# Shaping a minibinder for the head completion nuclease of phage T4

How can one small protein cover exposed nonpolar side chains while accommodating the charges scattered among them? This site on the head completion nuclease of Enterobacteria phage T4 poses that problem, with aromatic and aliphatic residues lying beside lysines, an arginine and several carboxylates. All structures and effects on binding here are computed, so they are plausible guesses rather than measurements.

Target sequence: MAYSGKWVPKNISKYRGDPKKITYRSNWEKFFFEWLDKNPEIIAWGSETAVIPYFCNAEGKKRRYFMDIWMKDSSGQEFFIEIKPKKETQPPVKPAHLTTAAKKRFMNEIYTWSVNTDKWKAAQSLAEKRGIKFRILTEDGLRALGFKGA

Starting binder, 65 residues: QLTILEIKEAMEKQIKENPDLDDEINEILNKLKEMLLKFEKLIKSPIRVAGSSGSFRALFYGPDQ

Predicted starting complex, target first:
């Protein structure tokens, strides 16, 4: 399924960054961009405009992390928003039957979980210092905002 | 000490080349999972997942839940 593409805001004045270089990488991102663009309570937002440094324990080196969304509401409160499946917000579970394919998937889940927790700790720490609220938006939150897809 | 990425790549090779090592591979996988759980216990502030209620305020302002 082709879930990526270029996206253009209708309310360009709200967007922070180059509005000609916006790319969604999932139907979830596409929906959330549309919600941000049209919601009058959101006065400014940007996609992949906040850069957060972190130490990647899985690779043993410093890396950078681009936050999916920065947004500011009409009260002036800023948010960092990461869009992720609920499953990826939880530790990986060892499969009961470790076929060759299951071992490879579980190793990849361990790697991904390590990288994500390092990223999210750094994002939460920076957000707290700046008075920004860091939130992970899952399918549950997207459905609450009106997302009807899969 | 090897990083998780290096361990992952080495174990993928071992799984393919040496099926008789399954018990040892399972032990390493369990140890890596234990390391990750210990790392999570060092988190002072919990990671904030947005709520499932239908209002902007409930989703993004909601109590530290």
């Amino acid at each position: 399924m082709a879930y990526s593409g270029k996206w253009v805001p209708k309310n360009i004045s709200k967007y922070r960054g180059d509005p000609k270089k916006i790319t969604y990488r999932s139907n979830w991102e596409k929906f959330f961009f549309e919600w941000l663009d049209k919601n009058p309570e959101i006065i400014a937002w940007g996609s992949e405009t906040a850069v957060i440094p972190y130490f990647c324990n899985a690779e043993g080196k410093k890396r950078r992390y681009f936050m999916d969304i920065w947004m500011k509401d009409s009260s002036g409160q800023e948010f960092f928003i990461e869009i992720k499946p609920k499953k990826e917000t939880q530790p990986p579970v060892k499969p009961a039957h470790l076929t060759t394919a299951a071992k490879k998937r579980f190793m990849n889940e361990i790697y991904t979980w390590s990288v994500n927790t390092d990223k999210w700790k750094a994002a939460q720490s920076l957000a707290e210092k700046r008075g920004i609220k860091f939130r992970i938006l899952t399918e549950d939150g997207l459905r609450a905002l009106g997302f009807k897809g899969a | 000490q090897l990083t998780i990425l290096e361990i992952k790549e080495a174990m993928e090779k071992q799984i393919k080349e040496n099926p008789d090592l399954d018990d040892e591979i399972n032990e390493i996988l369990n140890k890596l999972k234990e390391m990750l759980l210990k790392f999570e216990k060092l988190i002072k502030s919990p990671i904030r997942v947005a709520g499932s209620s239908g209002s902007f305020r409930a989703l993004f302002y909601g109590p530290d839940q």

The binder's first two helices lie along the target's helical surface around M107 and W113. A loop then pairs with the target strand at I136, and the third helix sets aromatic side chains against target W35, M71 and F79. Each candidate is made from the best design so far and compared with it.

## M11I, N26D and P46S

Binder M11, in helix 1, rests on target M107. In helix 2, N26 grazes target L98 and K103, and P46 grazes Q124. The predicted effect is positive, and all three changes are kept.

S46 now lies against target K121, while I11 and D26 make only glancing contact. Replacing proline may relax the end of the helix, but no single change can be credited.

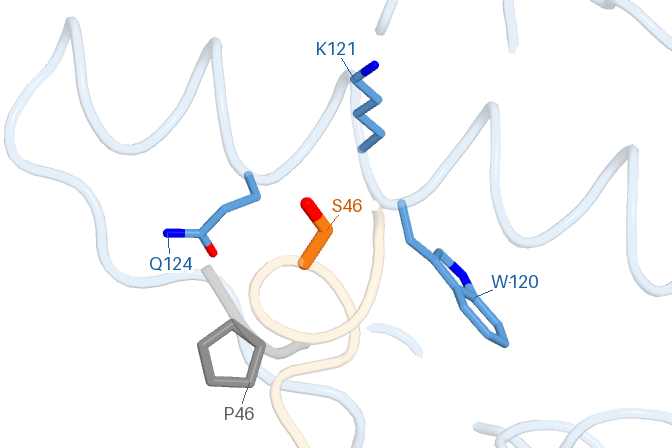
P46S near target W120, K121 and Q124, with the old binder laid onto the new pose, the old side chain gray, the new one orange and target residues blue. Here and below, any dashes link polar atoms that lie close in one sampled model; only those that persist from model to model count as bonds in the text.

## D22W and G54M

Binder D22, in helix 2, forms a salt bridge with target K103, while the loop residue G54 has no stable contact. This pair is predicted to be harmful and is dropped.

The candidate cannot be placed reliably on the target. Tryptophan cannot form the salt bridge and methionine restricts the backbone more than glycine, so either could be responsible.

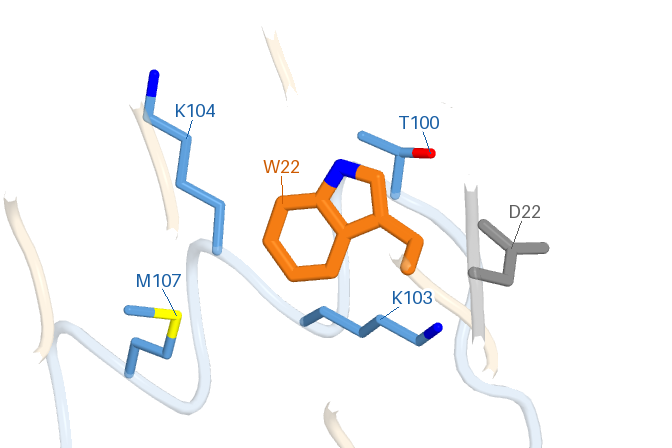
D22W with target T100, K103, K104 and M107.

## K33H

Midway along helix 2, binder K33 leans on target F106. Histidine here is predicted to be strongly beneficial and is carried forward.

H33 retains that contact and adds a hydrogen bond to the backbone of target P92. A compact ring probably suits this spot better than a flexible, positive chain, although the hydrogen bond need not be the reason.

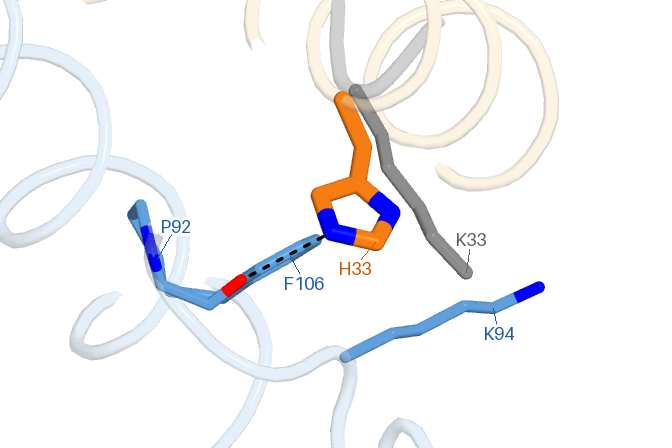
K33H with target P92, K94 and F106.

## I15Q

Binder I15, in helix 1, touches target K104. The predicted effect of glutamine is negative, so isoleucine stays.

Q15 only brushes target T100 and K103, and binder T3 and I4 lose their hydrogen bonds to target A58. A nonpolar side chain against the lysine's hydrocarbon stem may help position the whole helix.

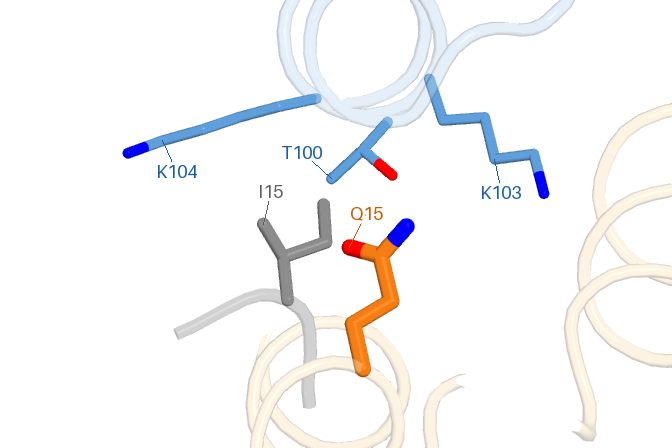
I15Q with target T100, K103 and K104.

## V49M

Binder V49 sits in the strand-pairing loop, against target T89. The change is predicted to be strongly deleterious and is discarded.

M49 reaches target I136 as well as T89, but distant contacts disappear, including the hydrogen bond from binder K8 to target N108. The longer side chain may shift how the binder sits, whereas β-branched valine favors an extended backbone.

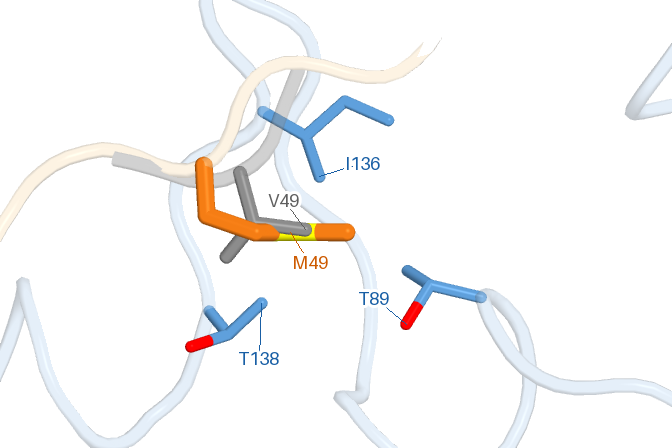
V49M with target T89, I136 and T138.

## Y61Q

In helix 3, binder Y61 hydrogen-bonds to target D73 and S75 and lies against Q77, F79 and K133. Glutamine is predicted to be harmful, and tyrosine is retained.

Q61 still bonds to target D73 and touches F79, but loses S75 and Q77. Tyrosine seems to fit because it combines a broad ring with a polar tip.

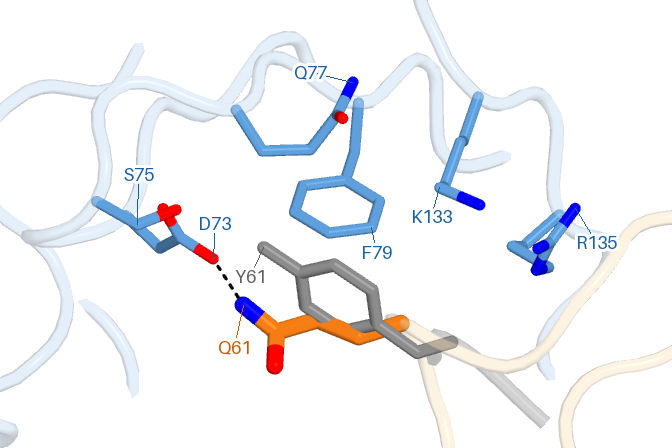
Y61Q with target D73, S75, Q77, F79, K133 and R135.

## H33F and E40F

Binder H33 bonds to the target's P92 backbone and touches F106, while E40, further along helix 2, contacts P91 and W113. Together the changes are predicted to be neutral, and neither is adopted.

F33 lies against target K94 and F106, and F40 keeps the glutamate's partners. The hydrogen bond goes without net cost, suggesting that a ring at 33 may suffice, though F40 could be compensating.

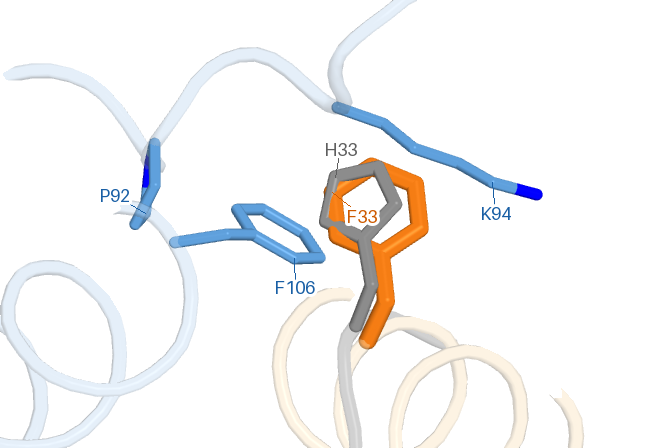
H33F with target P92, K94 and F106.

## H33Y, S46Y and S52V

Binder H33 again starts against target P92 and F106. S46 touches target K121 and Q124, and the loop residue S52 touches D140. The combination is predicted to be harmless but no help, so the best design so far stands.

Y33 contacts target K94 and F106, Y46 adds W120, and V52 stays on D140. Another ring appears tolerated at 33, although opposing effects could cancel.

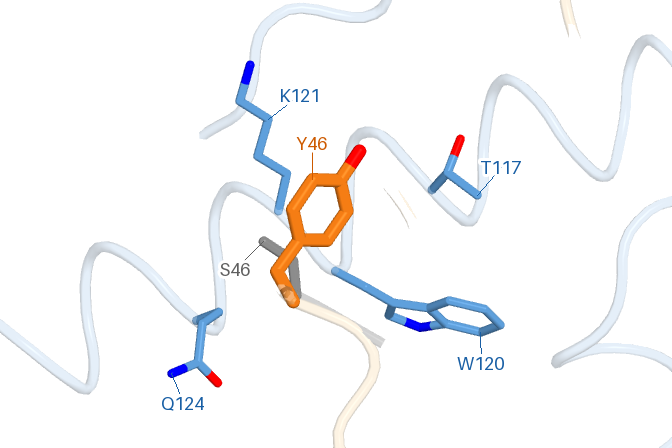
S46Y with target T117, W120, K121 and Q124.

## D26M and V49M

Binder D26 now rests on target L98 and forms a salt bridge with K103, while V49 touches T89. The predicted effect is strongly negative, and both changes are rejected.

M26 keeps its neighbors but loses the charge pairing. M49 moves to target K86, and binder R48 loses its backbone bond to I136. Since V49M is predicted to be damaging alone, it may explain much of this result, leaving the cost of D26M unknown.

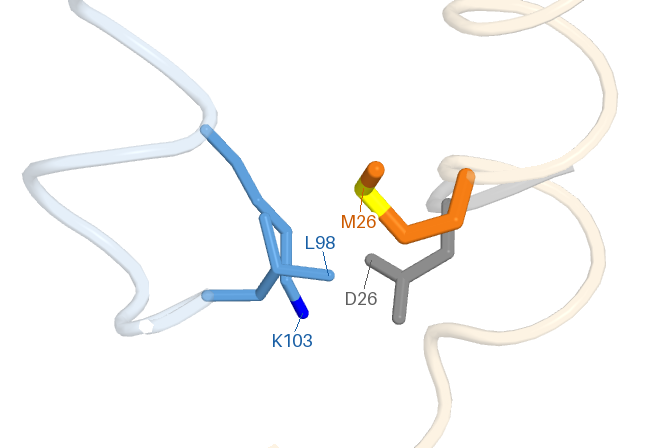
D26M with target L98 and K103.

## Q14M and A50V

Binder Q14, in helix 1, has no lasting target contact. A50, in the loop, bonds backbone to backbone with target I136 and touches L137. The pair is predicted to be helpful, and both changes are kept.

V50 preserves those contacts and adds target R135, while M14 remains off the interface. Valine's preference for strands is a plausible explanation, but a contribution from methionine within the helix cannot be excluded.

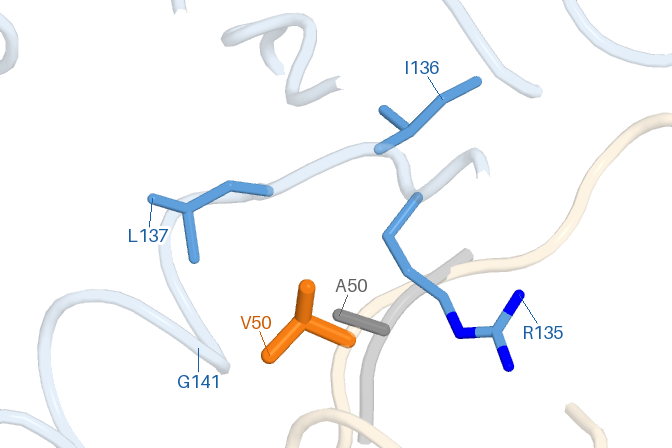
A50V with target R135, I136, L137 and G141.

## K8T and L29F

Binder K8, in helix 1, lies across target M107, N108 and Y111 and hydrogen-bonds to N108. L29, in helix 2, contacts target K103, F106 and M107. This candidate is predicted to be very harmful and is set aside.

T8 retains only target M107. F29 adds L98, but nearby binder L32 loses M107. Lost reach at 8, crowding at 29, or both could be responsible.

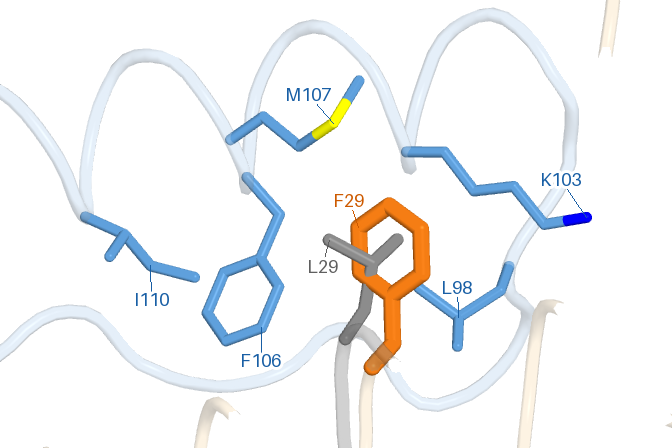
L29F with target L98, K103, F106, M107 and I110.

## F56Y

Binder F56, in helix 3, nestles among target W35, E41, I42, M71 and D73. Adding a hydroxyl is predicted to be neutral, so phenylalanine stays.

Y56 gains a hydrogen bond to target D73 and loses contact with M71. The polar gain may simply offset the lost packing and the cost of removing water from the hydroxyl.

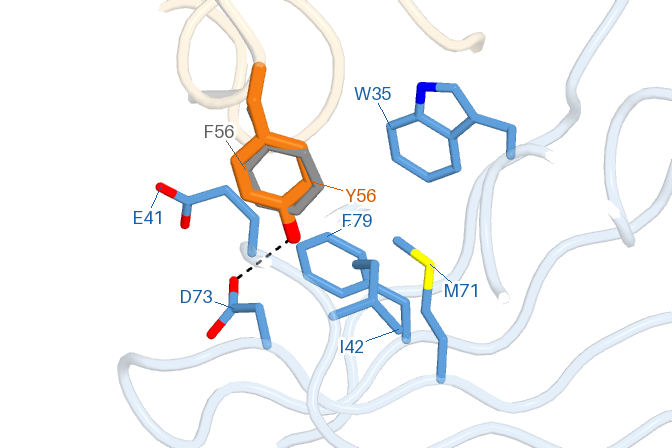
F56Y with target W35, E41, I42, M71, D73 and F79.

## I28T

Binder I28, in helix 2, makes no consistent contact with the target. Threonine has a negative predicted effect and is not kept.

T28 is also off the interface, so direct contacts do not explain the result. A smaller, more polar residue may weaken the packing between the binder's own helices.

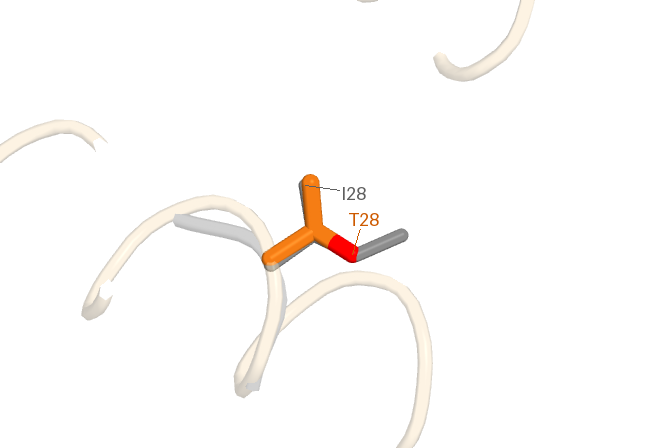
I28T, with no target residue close enough to be drawn.

## I15E

Binder I15 still rests on target K104. Glutamate is predicted to be deleterious, and isoleucine remains.

E15 forms a hydrogen bond with target T100 and a salt bridge with K103, yet binder T3 loses its bond to A58, and K8 its packing on N108 and Y111. As with glutamine, a polar residue here seems to unsettle the start of helix 1.

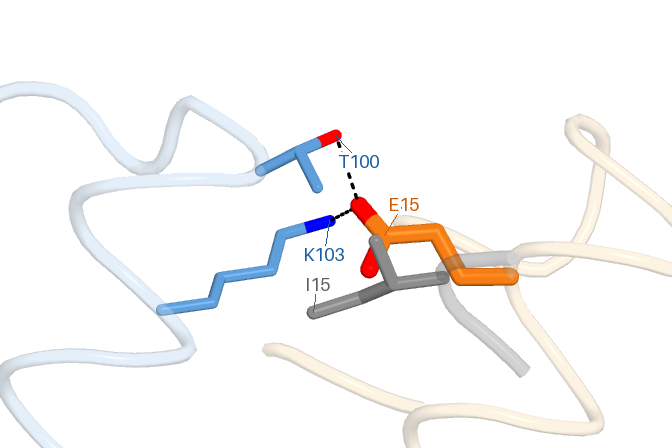
I15E with target T100 and K103, the old binder laid onto the new pose.

## S52N

The binder's loop residue S52 now only skims target D140 and A144. Asparagine is predicted to be neutral and is not adopted.

N52 is just as loosely engaged, which suggests that this peripheral position contributes little.

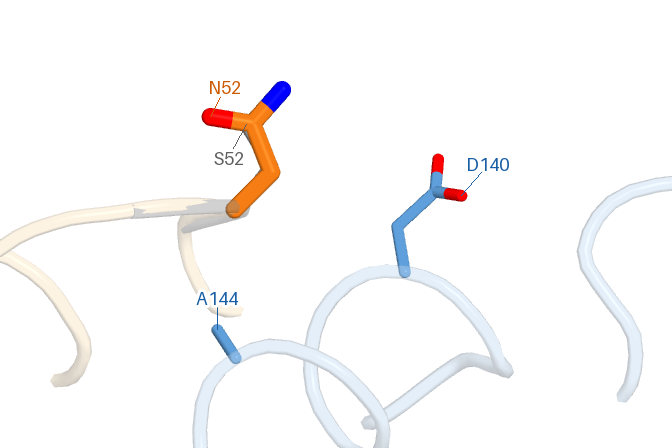
S52N with target D140 and A144.

## E40T

In the best design so far, binder E40 lies against target P91. The predicted effect of threonine is positive, and the change is kept.

T40 touches target W113 and hydrogen-bonds to it, restoring a bond that glutamate makes in the starting design. A short, uncharged side chain may satisfy the indole without the cost of partly burying a carboxylate.

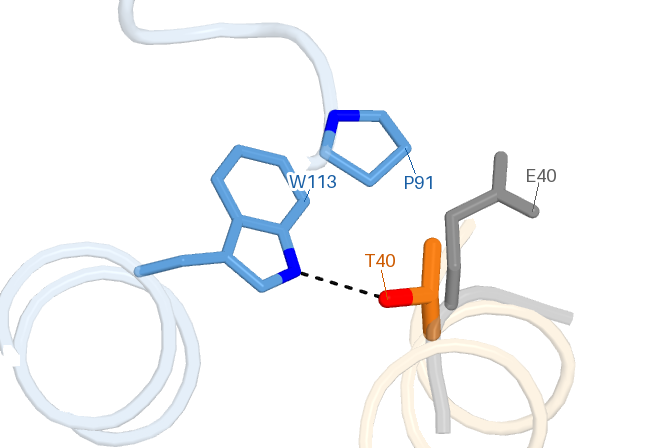
E40T with target P91 and W113.

## The resulting design

The overall best design carries M11I, Q14M, N26D, K33H, E40T, P46S and A50V. Their combined predicted effect is strongly positive, and the interface is modelled with confidence.

Final sequence: QLTILEIKEAIEKMIKENPDLDDEIDEILNKLHEMLLKFTKLIKSSIRVVGSSGSFRALFYGPDQ

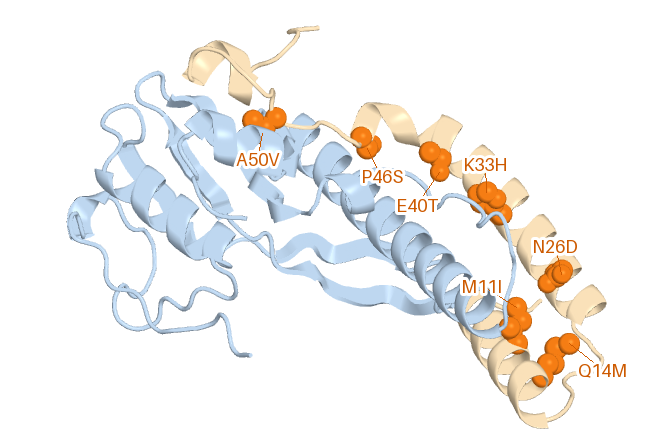
The final complex, with the target pale blue, the binder pale orange and side chains that differ from the start as orange spheres.

## What this target wants from a binder

Along the target's helical surface, the predictions favor nonpolar binder residues at 15, 29, 32 and 36, a ring such as histidine at 33, and threonine at 40 beside target W113. Binder K8 reaches target N108, while D22 and D26 pair with K103, although no candidate tests these residues alone.

At the target strand, the favored design uses the backbone of binder R48 and V50 to bond with I136, with compact valine at 49. In helix 3, aromatic F56, F60 and Y61 cover the patch around target W35 and F79, and position 56 also accepts tyrosine.

The predictions argue against methionine at 49, glutamine or glutamate at 15, glutamine at 61 and threonine at 28, as well as D22W with G54M and K8T with L29F. Overall, they favor modest changes that preserve the fit of the whole binder, since an attractive new contact can come with losses elsewhere.